# Binder replacements against a DUF4019 domain-containing protein from unclassified Pseudoalteromonas

Target: MKNTIPLLALSSLLLTACSPFNGSPEQVIDTFNSAAKAGDVKTAFSVVYDPKGRKTRKVANWSESKLQNAGKMLQKIHEQKTGNMTLNEKTCYLDAETIEAEGLPKEWGGACMYEYTLNDGSVKTIDFVYENDKWAMSFPF

Starting binder: MTKEEYAALNPEETDAAAREIAEEIIAEYSDELTDRQKRKLIRFIRDLFKGTPESLAGLDDEDLRELAVFMVVNSN

The predicted pose of the binder on its target:
């Protein structure tokens, strides 16, 4: 009888591998906010719900001047709305039975609604969808 | 209007220019926007450019106009 529990301590490595990208709503909004603060349009749009990739591919081909202008728009959104927003509550539907019962699209592996108080004091809900092996968000304003 | 001309606007003139541009975008995308989204687009453009009037020049670009519409349509 051999105890292999010390080997299972490597499970923290697996958790790290599952966590670094847009693998959760929290990581998605953190990525959006960091990118918006920097004016990084390509990164910000990479986490926005765009299941056919139409806007992401369009943005990938923009000139530097166009990216800078759009980046200023994102920086203003960060300054005015999302940069210091506070999470109030969250609701998630994470299994196929619940997704079906809520009448949501069957290709969604998850759906979350996070309510925030934004920088300007308004209360808004950001929707997150799990589809195509990633979480993605709606625009938060 | 040029970027330099926009930069010279005072706050009242900036607000009027932002509203005018938002209404142009609304006219272009009227069939894609609800009445609520049209009002939201006006507020969005006015608020976003309030302190940076020179950036309104960027909204001469069709792709950036479409982007603003996309952001409003895909927001709560």
């Amino acid at each position: 009888m051999k105890n292999t529990i010390p080997l299972l301590a490597l499970s923290s490595l697996l958790l790290t591998a599952c966590s670094p990208f847009n693998g959760s709503p929290e990581q998605v909004i953190d990525t959006f906010n960091s990118a918006a603060k920097a004016g990084d349009v390509k990164t910000a749009f990479s986490v926005v719900y765009d299941p056919k990739g139409r806007k992401t591919r369009k943005v990938a081909n923009w000139s530097e001047s166009k990216l800078q202008n759009a980046g200023k728009m994102l920086q203003k959104i960060h300054e005015q709305k999302t940069g210091n927003m506070t999470l109030n509550e969250k609701t998630c539907y994470l299994d196929a039975e619940t997704i079906e019962a809520e009448g949501l699209p069957k290709e969604w592996g998850g759906a979350c609604m996070y309510e925030y108080t934004l920088n300007d004091g308004s209360v808004k809900t950001i929707d997150f969808v799990y589809e195509n092996d990633k979480w993605a968000m709606s625009f938060p304003f | 209007m040029t970027k330099e001309e926009y930069a010279a606007l005072n706050p009242e003139e900036t607000d009027a220019a932002a509203r005018e541009i938002a209404e142009e975008i609304i006219a272009e995308y009227s069939d894609e926007l609800t009445d609520r989204q049209k009002r939201k687009l006006i507020r969005f453009i006015r608020d976003l450019f309030k302190g940076t009037p020179e950036s309104l020049a960027g909204l001469d670009d069709e792709d950036l106009r479409e982007l603003a519409v996309f952001m409003v349509v895909n927001s709560n």

All structures here are predicted, and the binding outcomes are computed from their interfaces, not measured.

## L to I at position 67

True or false: this replacement is predicted to impair recognition of the target.

Result: True, and severely. Binder L67, in helix 5, rests against target F45 and W62, whereas the mutant has no reliable placement. Isoleucine branches nearer the backbone, which may fit poorly here.

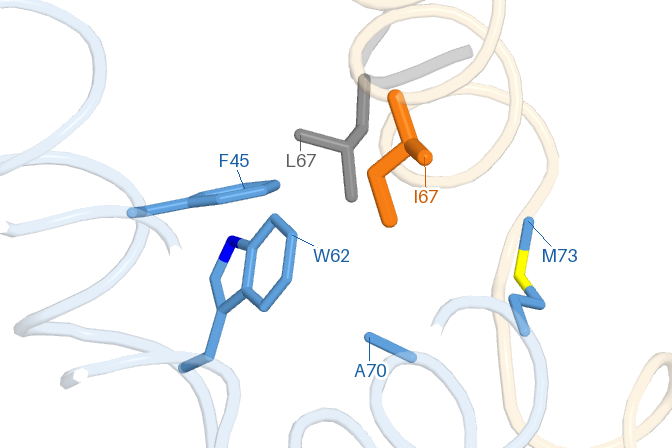
L to I at position 67 near target F45 and W62, with the old side chain gray, the new orange and target residues blue. Each close-up shows one of several predicted models, with close polar atoms joined by dashes; the description keeps to bonds found in a majority of the models.

## N to Y at position 74

Is any binding benefit expected?

Result: None; it is a large predicted liability. Binder loop residue N74 makes a backbone hydrogen bond with target F139. The mutant's position is uncertain, perhaps because the bulky ring disturbs that close approach.

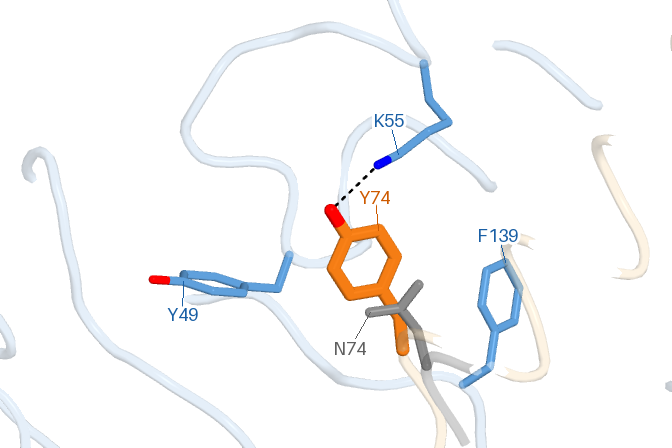
N to Y at position 74 near target Y49, K55 and F139.

## L to A at position 64 and V to A at position 72

How does this pair rate for predicted binding?

Result: Very harmful, most likely. In binder helix 5, L64 contacts target W62, K66 and N69, while V72 only grazes target F141. The mutant finds no convincing pose. Both replacements remove nonpolar surface, and their effects cannot be separated.

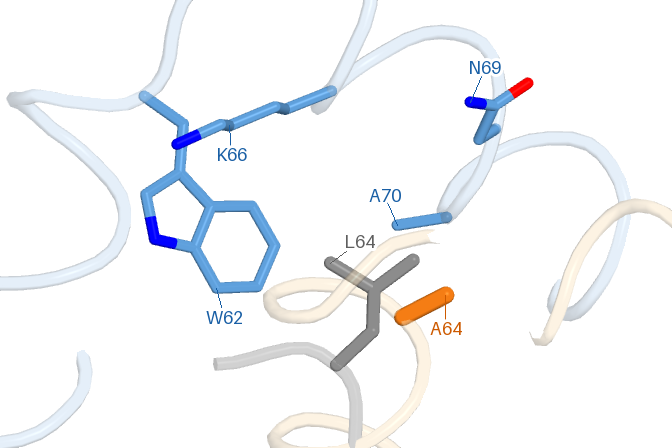
L to A at position 64 near target W62, K66 and N69.

## D to Q at position 63

Does this mutant enhance predicted binding?

Result: No, it reduces it sharply. Binder D63, in helix 5, lies against target W62 and forms a salt bridge with target K66. Neutral glutamine cannot supply that charge pairing, which may explain why the mutant docks unreliably.

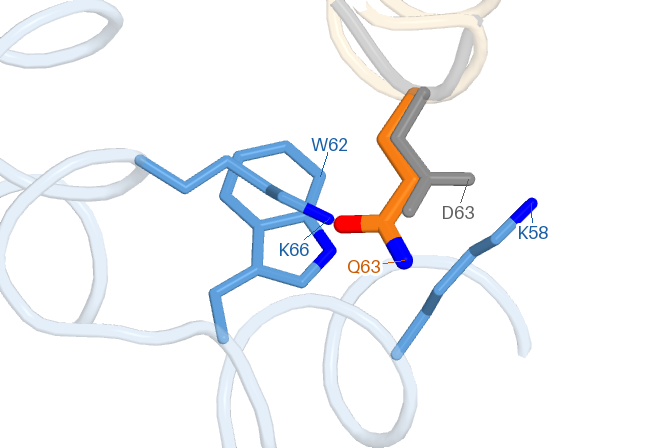
D to Q at position 63, overlaid on the earlier pose, near target W62 and K66.

## E to L at position 66

Is this mutant predicted to improve on the best design so far?

Result: No, it is a long step backward. Binder E66, in helix 5, forms salt bridges with target K55 and K58. Leucine offers these lysines no countercharge, a plausible reason no dependable pose emerges.

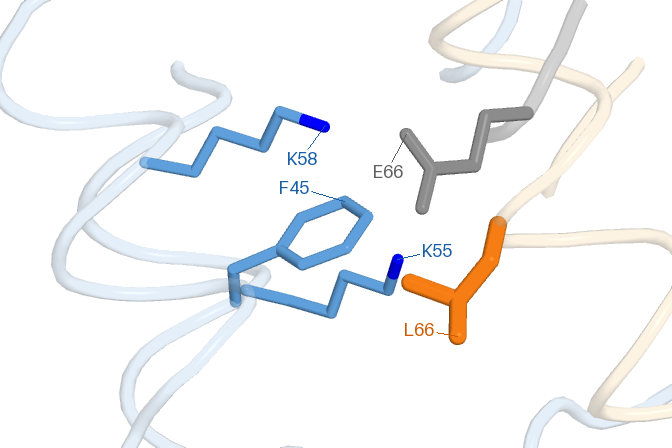
E to L at position 66, overlaid on the earlier pose, near target K55 and K58.

## L to Y at position 64

True or false: this replacement would impair modelled recognition.

Result: True, it is plainly impaired. The binder's leucine fits against target W62, K66 and N69, but the mutant cannot be placed with confidence. Tyrosine may be too bulky or too polar here.

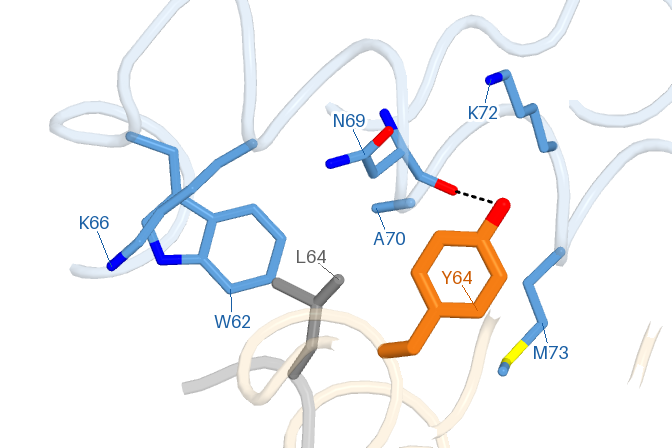
L to Y at position 64 near target W62, K66 and N69.

## D to S at position 61

Does this replacement bring any predicted binding benefit?

Result: No benefit, no harm. Binder loop residue D61 pairs with target K66, while serine makes no lasting contact. That salt bridge seems dispensable, perhaps because binder D63 also pairs with the lysine. The starting design stays.

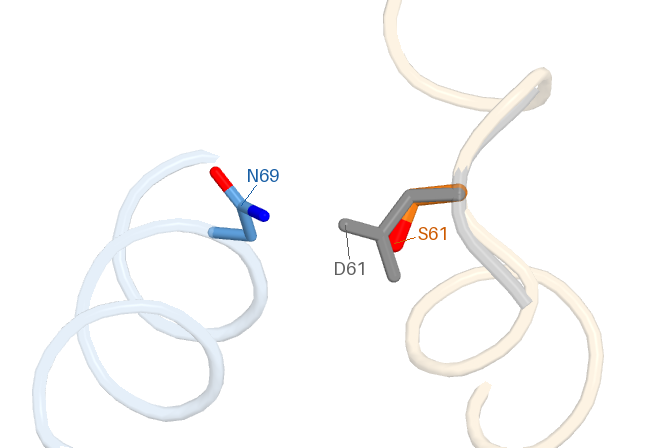
D to S at position 61 near target N69, with the old binder overlaid on the new pose.

## F to L at position 44

How does this replacement rate for predicted binding?

Result: Highly beneficial, most likely, and it is carried forward. In binder helix 3, phenylalanine touches target M73, I77 and F141; leucine keeps only F141. Binder L48 also loses target M73, and binder M71 loses target F45. These losses do not explain the gain.

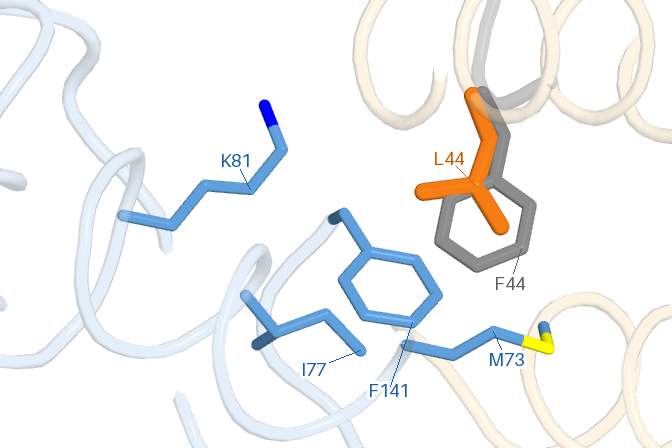
F to L at position 44 near target M73, I77 and F141.

## G to I at position 58 and L to F at position 59

Does this mutant enhance predicted binding?

Result: Yes, greatly, and both replacements are kept. In binder helix 4, G58 scarcely reaches target N69 and L59 has no stable contact. Now I58 rests on N69 and F59 on target M73, while binder L64 gains target A70 and binder M71 gains M73. The larger side chains probably fill space along the target helix, though neither earns the credit alone.

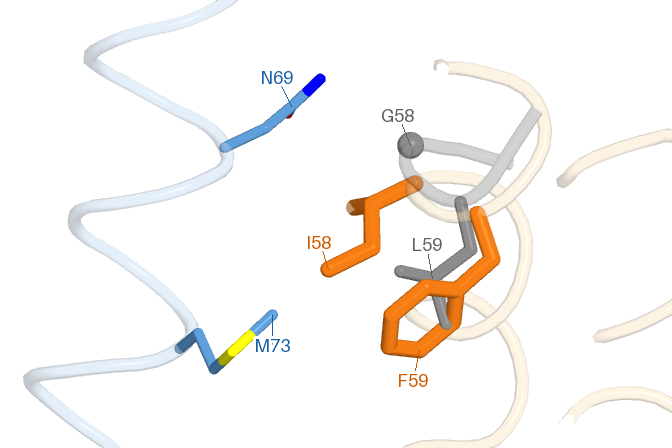
G to I at position 58 and L to F at position 59 near target N69 and M73.

## D to Y at position 63

Is this mutant expected to surpass the best design so far?

Result: No, it falls far behind. The binder's tyrosine still lies against target W62 and K66, but the salt bridge is gone. Together with the glutamine mutant, this suggests that position 63 needs negative charge.

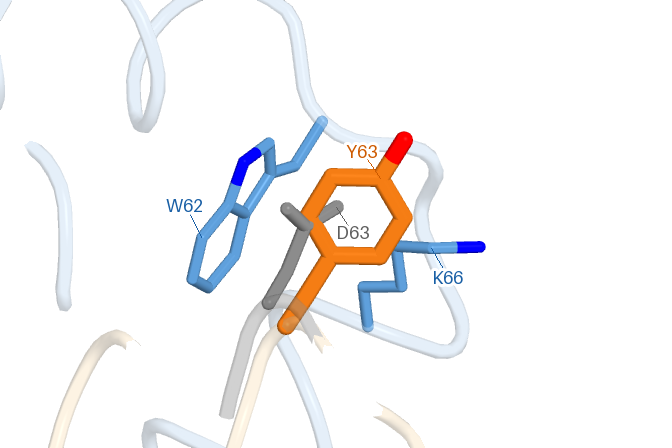
D to Y at position 63 near target W62 and K66.

## L to F at position 44

True or false: this reversal is predicted to impair recognition.

Result: False; it holds steady, and L44 stays. The binder's phenylalanine regains target M73 and I77, while binder D47 loses its salt bridge to target K81 and binder T52 its hydrogen bond to target K76. Leucine's earlier advantage apparently depends on its surroundings, which now include binder I58 and F59.

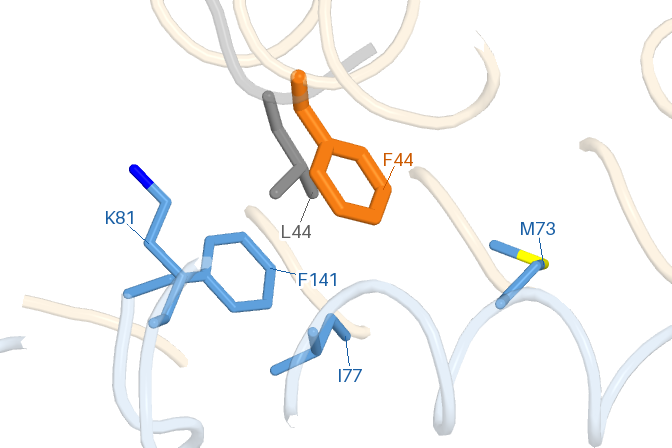
L to F at position 44 near target M73, I77, K81 and F141.

## S to D at position 55 and N to R at position 76

Is any binding benefit expected from this pair?

Result: Yes, a clear predicted benefit, and both are kept. In binder helix 4, S55 only brushes target K76, whereas D55 forms salt bridges with target K72 and K76. At the binder's tail, R76 stays against target T125 and turns asparagine's hydrogen bond with target D127 into a salt bridge. Either charge match, or both, could be responsible.

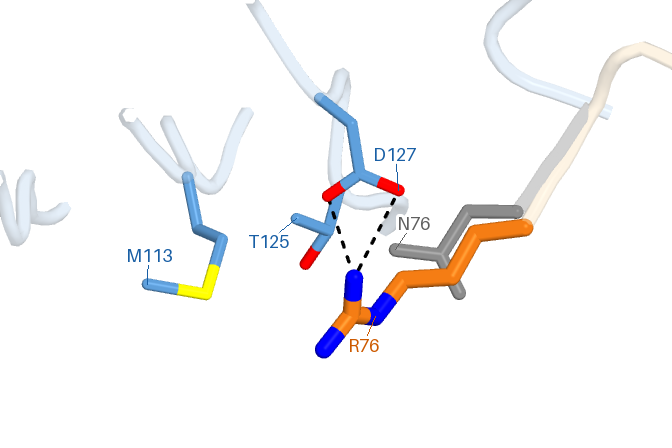
N to R at position 76 near target T125 and D127.

## D to P at position 61

How does this replacement rate for modelled binding?

Result: Very harmful, most likely. The binder's loop loses its hold on target K66, proline hardly meets target N69, and binder D63 leaves target W62. Since serine gives up the same salt bridge harmlessly, proline's rigid backbone is the likelier cause.

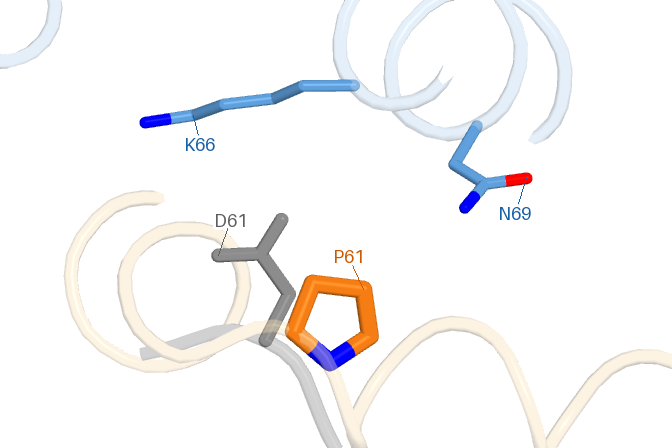
D to P at position 61 near target K66 and N69.

## L to N at position 64

Does this mutant enhance predicted binding?

Result: No, it reduces it. The binder's leucine contacts target N69 and A70; asparagine meets target M73 instead, and binder D63 no longer rests against target K66. As tyrosine also fares worse, the site seems to prefer a medium-sized nonpolar side chain.

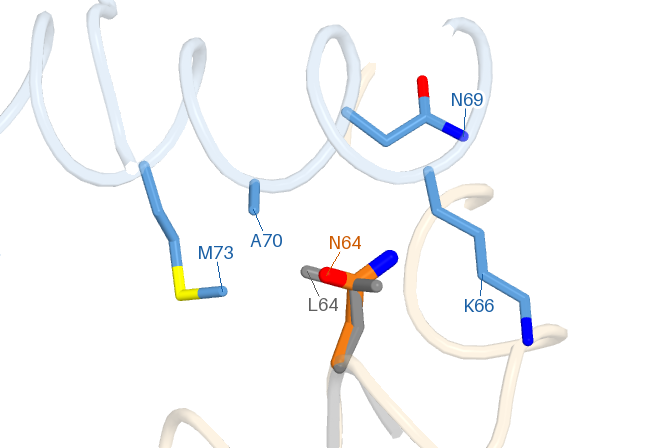
L to N at position 64 near target N69, A70 and M73.

## L to S at position 44 and M to K at position 71

Is this mutant a predicted improvement on the best design so far?

Result: No, it is a major setback, with no trustworthy pose. Binder L44 contacts target F141, and binder M71, in helix 5, nestles among target F45, M73, I77, F139 and F141. A small polar group and a charge both seem ill suited to this oily patch, but their shares are unknown.

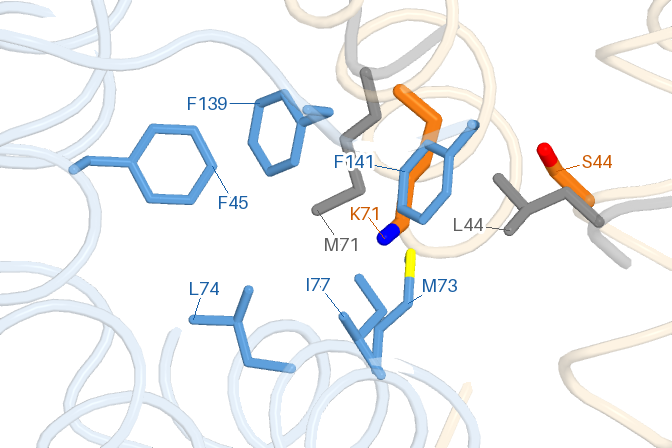
M to K at position 71 and L to S at position 44, overlaid on the earlier pose, near target F45, F139 and F141.

## L to Q at position 48 and M to Y at position 71

True or false: this pair would impair modelled recognition.

Result: True, drastically, and the mutant's placement is unresolved. Binder L48, in helix 3, lies against target K76 and I77. Glutamine adds polarity there, while tyrosine may crowd the space binder M71 fills. Either could be the cause.

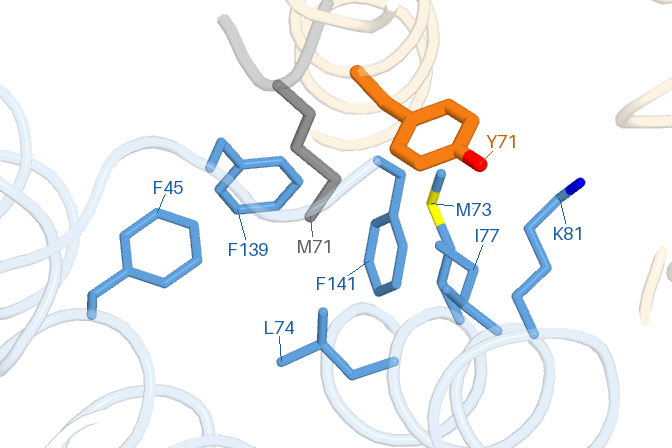
M to Y at position 71 near target F45, M73, I77, F139 and F141.

## D to Y at position 55 and S to Q at position 75

Does this pair offer any predicted binding benefit?

Result: None; it is a heavy liability. Binder Y55 leans on target K72 but gives up aspartate's salt bridges. In the binder's tail, S75 touches target F139 and F141, whereas glutamine holds neither, and binder R76 slips off target T125. Lost charge pairing and a displaced tail may both contribute.

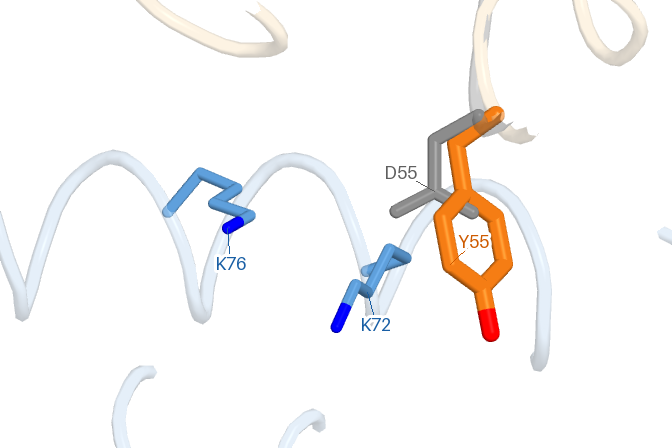
D to Y at position 55 near target K72 and K76.

## L to K at position 67

How does this replacement rate for predicted binding?

Result: Neutral, most likely, so L67 stays. The binder's lysine loses target A70 but keeps target F45 and W62, and adds a hydrogen bond to the backbone of target K55. Its flexible carbon chain may stand in for leucine as isoleucine cannot, although that mutant comes from an earlier design.

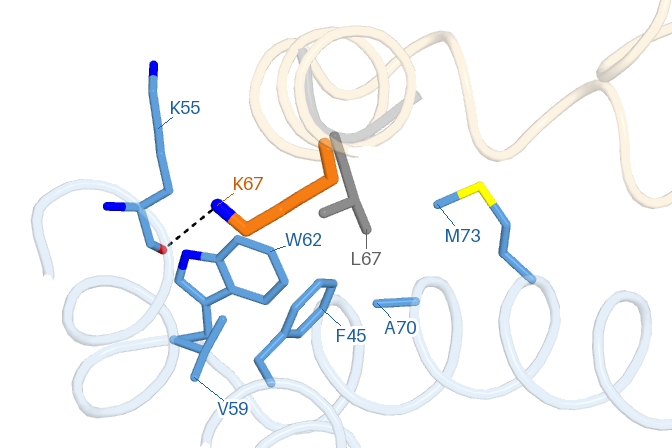
L to K at position 67 near target F45, K55 and W62.

## The best design overall

The best design carries F to L at position 44, S to D at position 55, G to I at position 58, L to F at position 59 and N to R at position 76. Its predicted binding is far better than the starting design's, and its interface is modelled with confidence.

Final binder: MTKEEYAALNPEETDAAAREIAEEIIAEYSDELTDRQKRKLIRLIRDLFKGTPEDLAIFDDEDLRELAVFMVVNSR

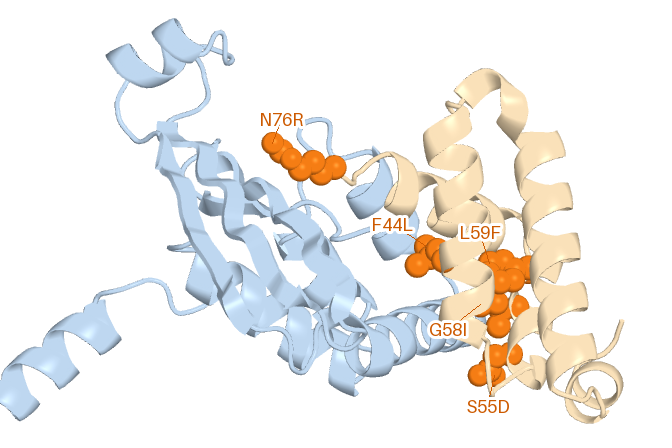
The final complex, with the target pale blue, the binder pale orange and the changed side chains as orange spheres.

## What this target wants

The predictions favor a nonpolar center, with binder L44, L48, F70 and M71 covering the patch around target F45, I77, F139 and F141. Phenylalanine also serves at binder position 44 in the later design. Binder I58 and F59, tested only together, join L64 along target N69, A70 and M73. Binder position 67 accepts leucine or lysine against target F45 and W62.

Around this center, they favor complementary charges. Acids at binder positions 63 and 66 face target K66, K55 and K58, and binder D55 and R76 are favored as a pair, meeting target K72, K76 and D127. The charge at binder position 61 appears optional.

In the binder, the predictions argue against removing the acids at 63 or 66, and against proline at 61, tyrosine or asparagine at 64, isoleucine at 67 and tyrosine at 74. Replacing M71 or S75 also looks risky, though that evidence comes only from double mutants.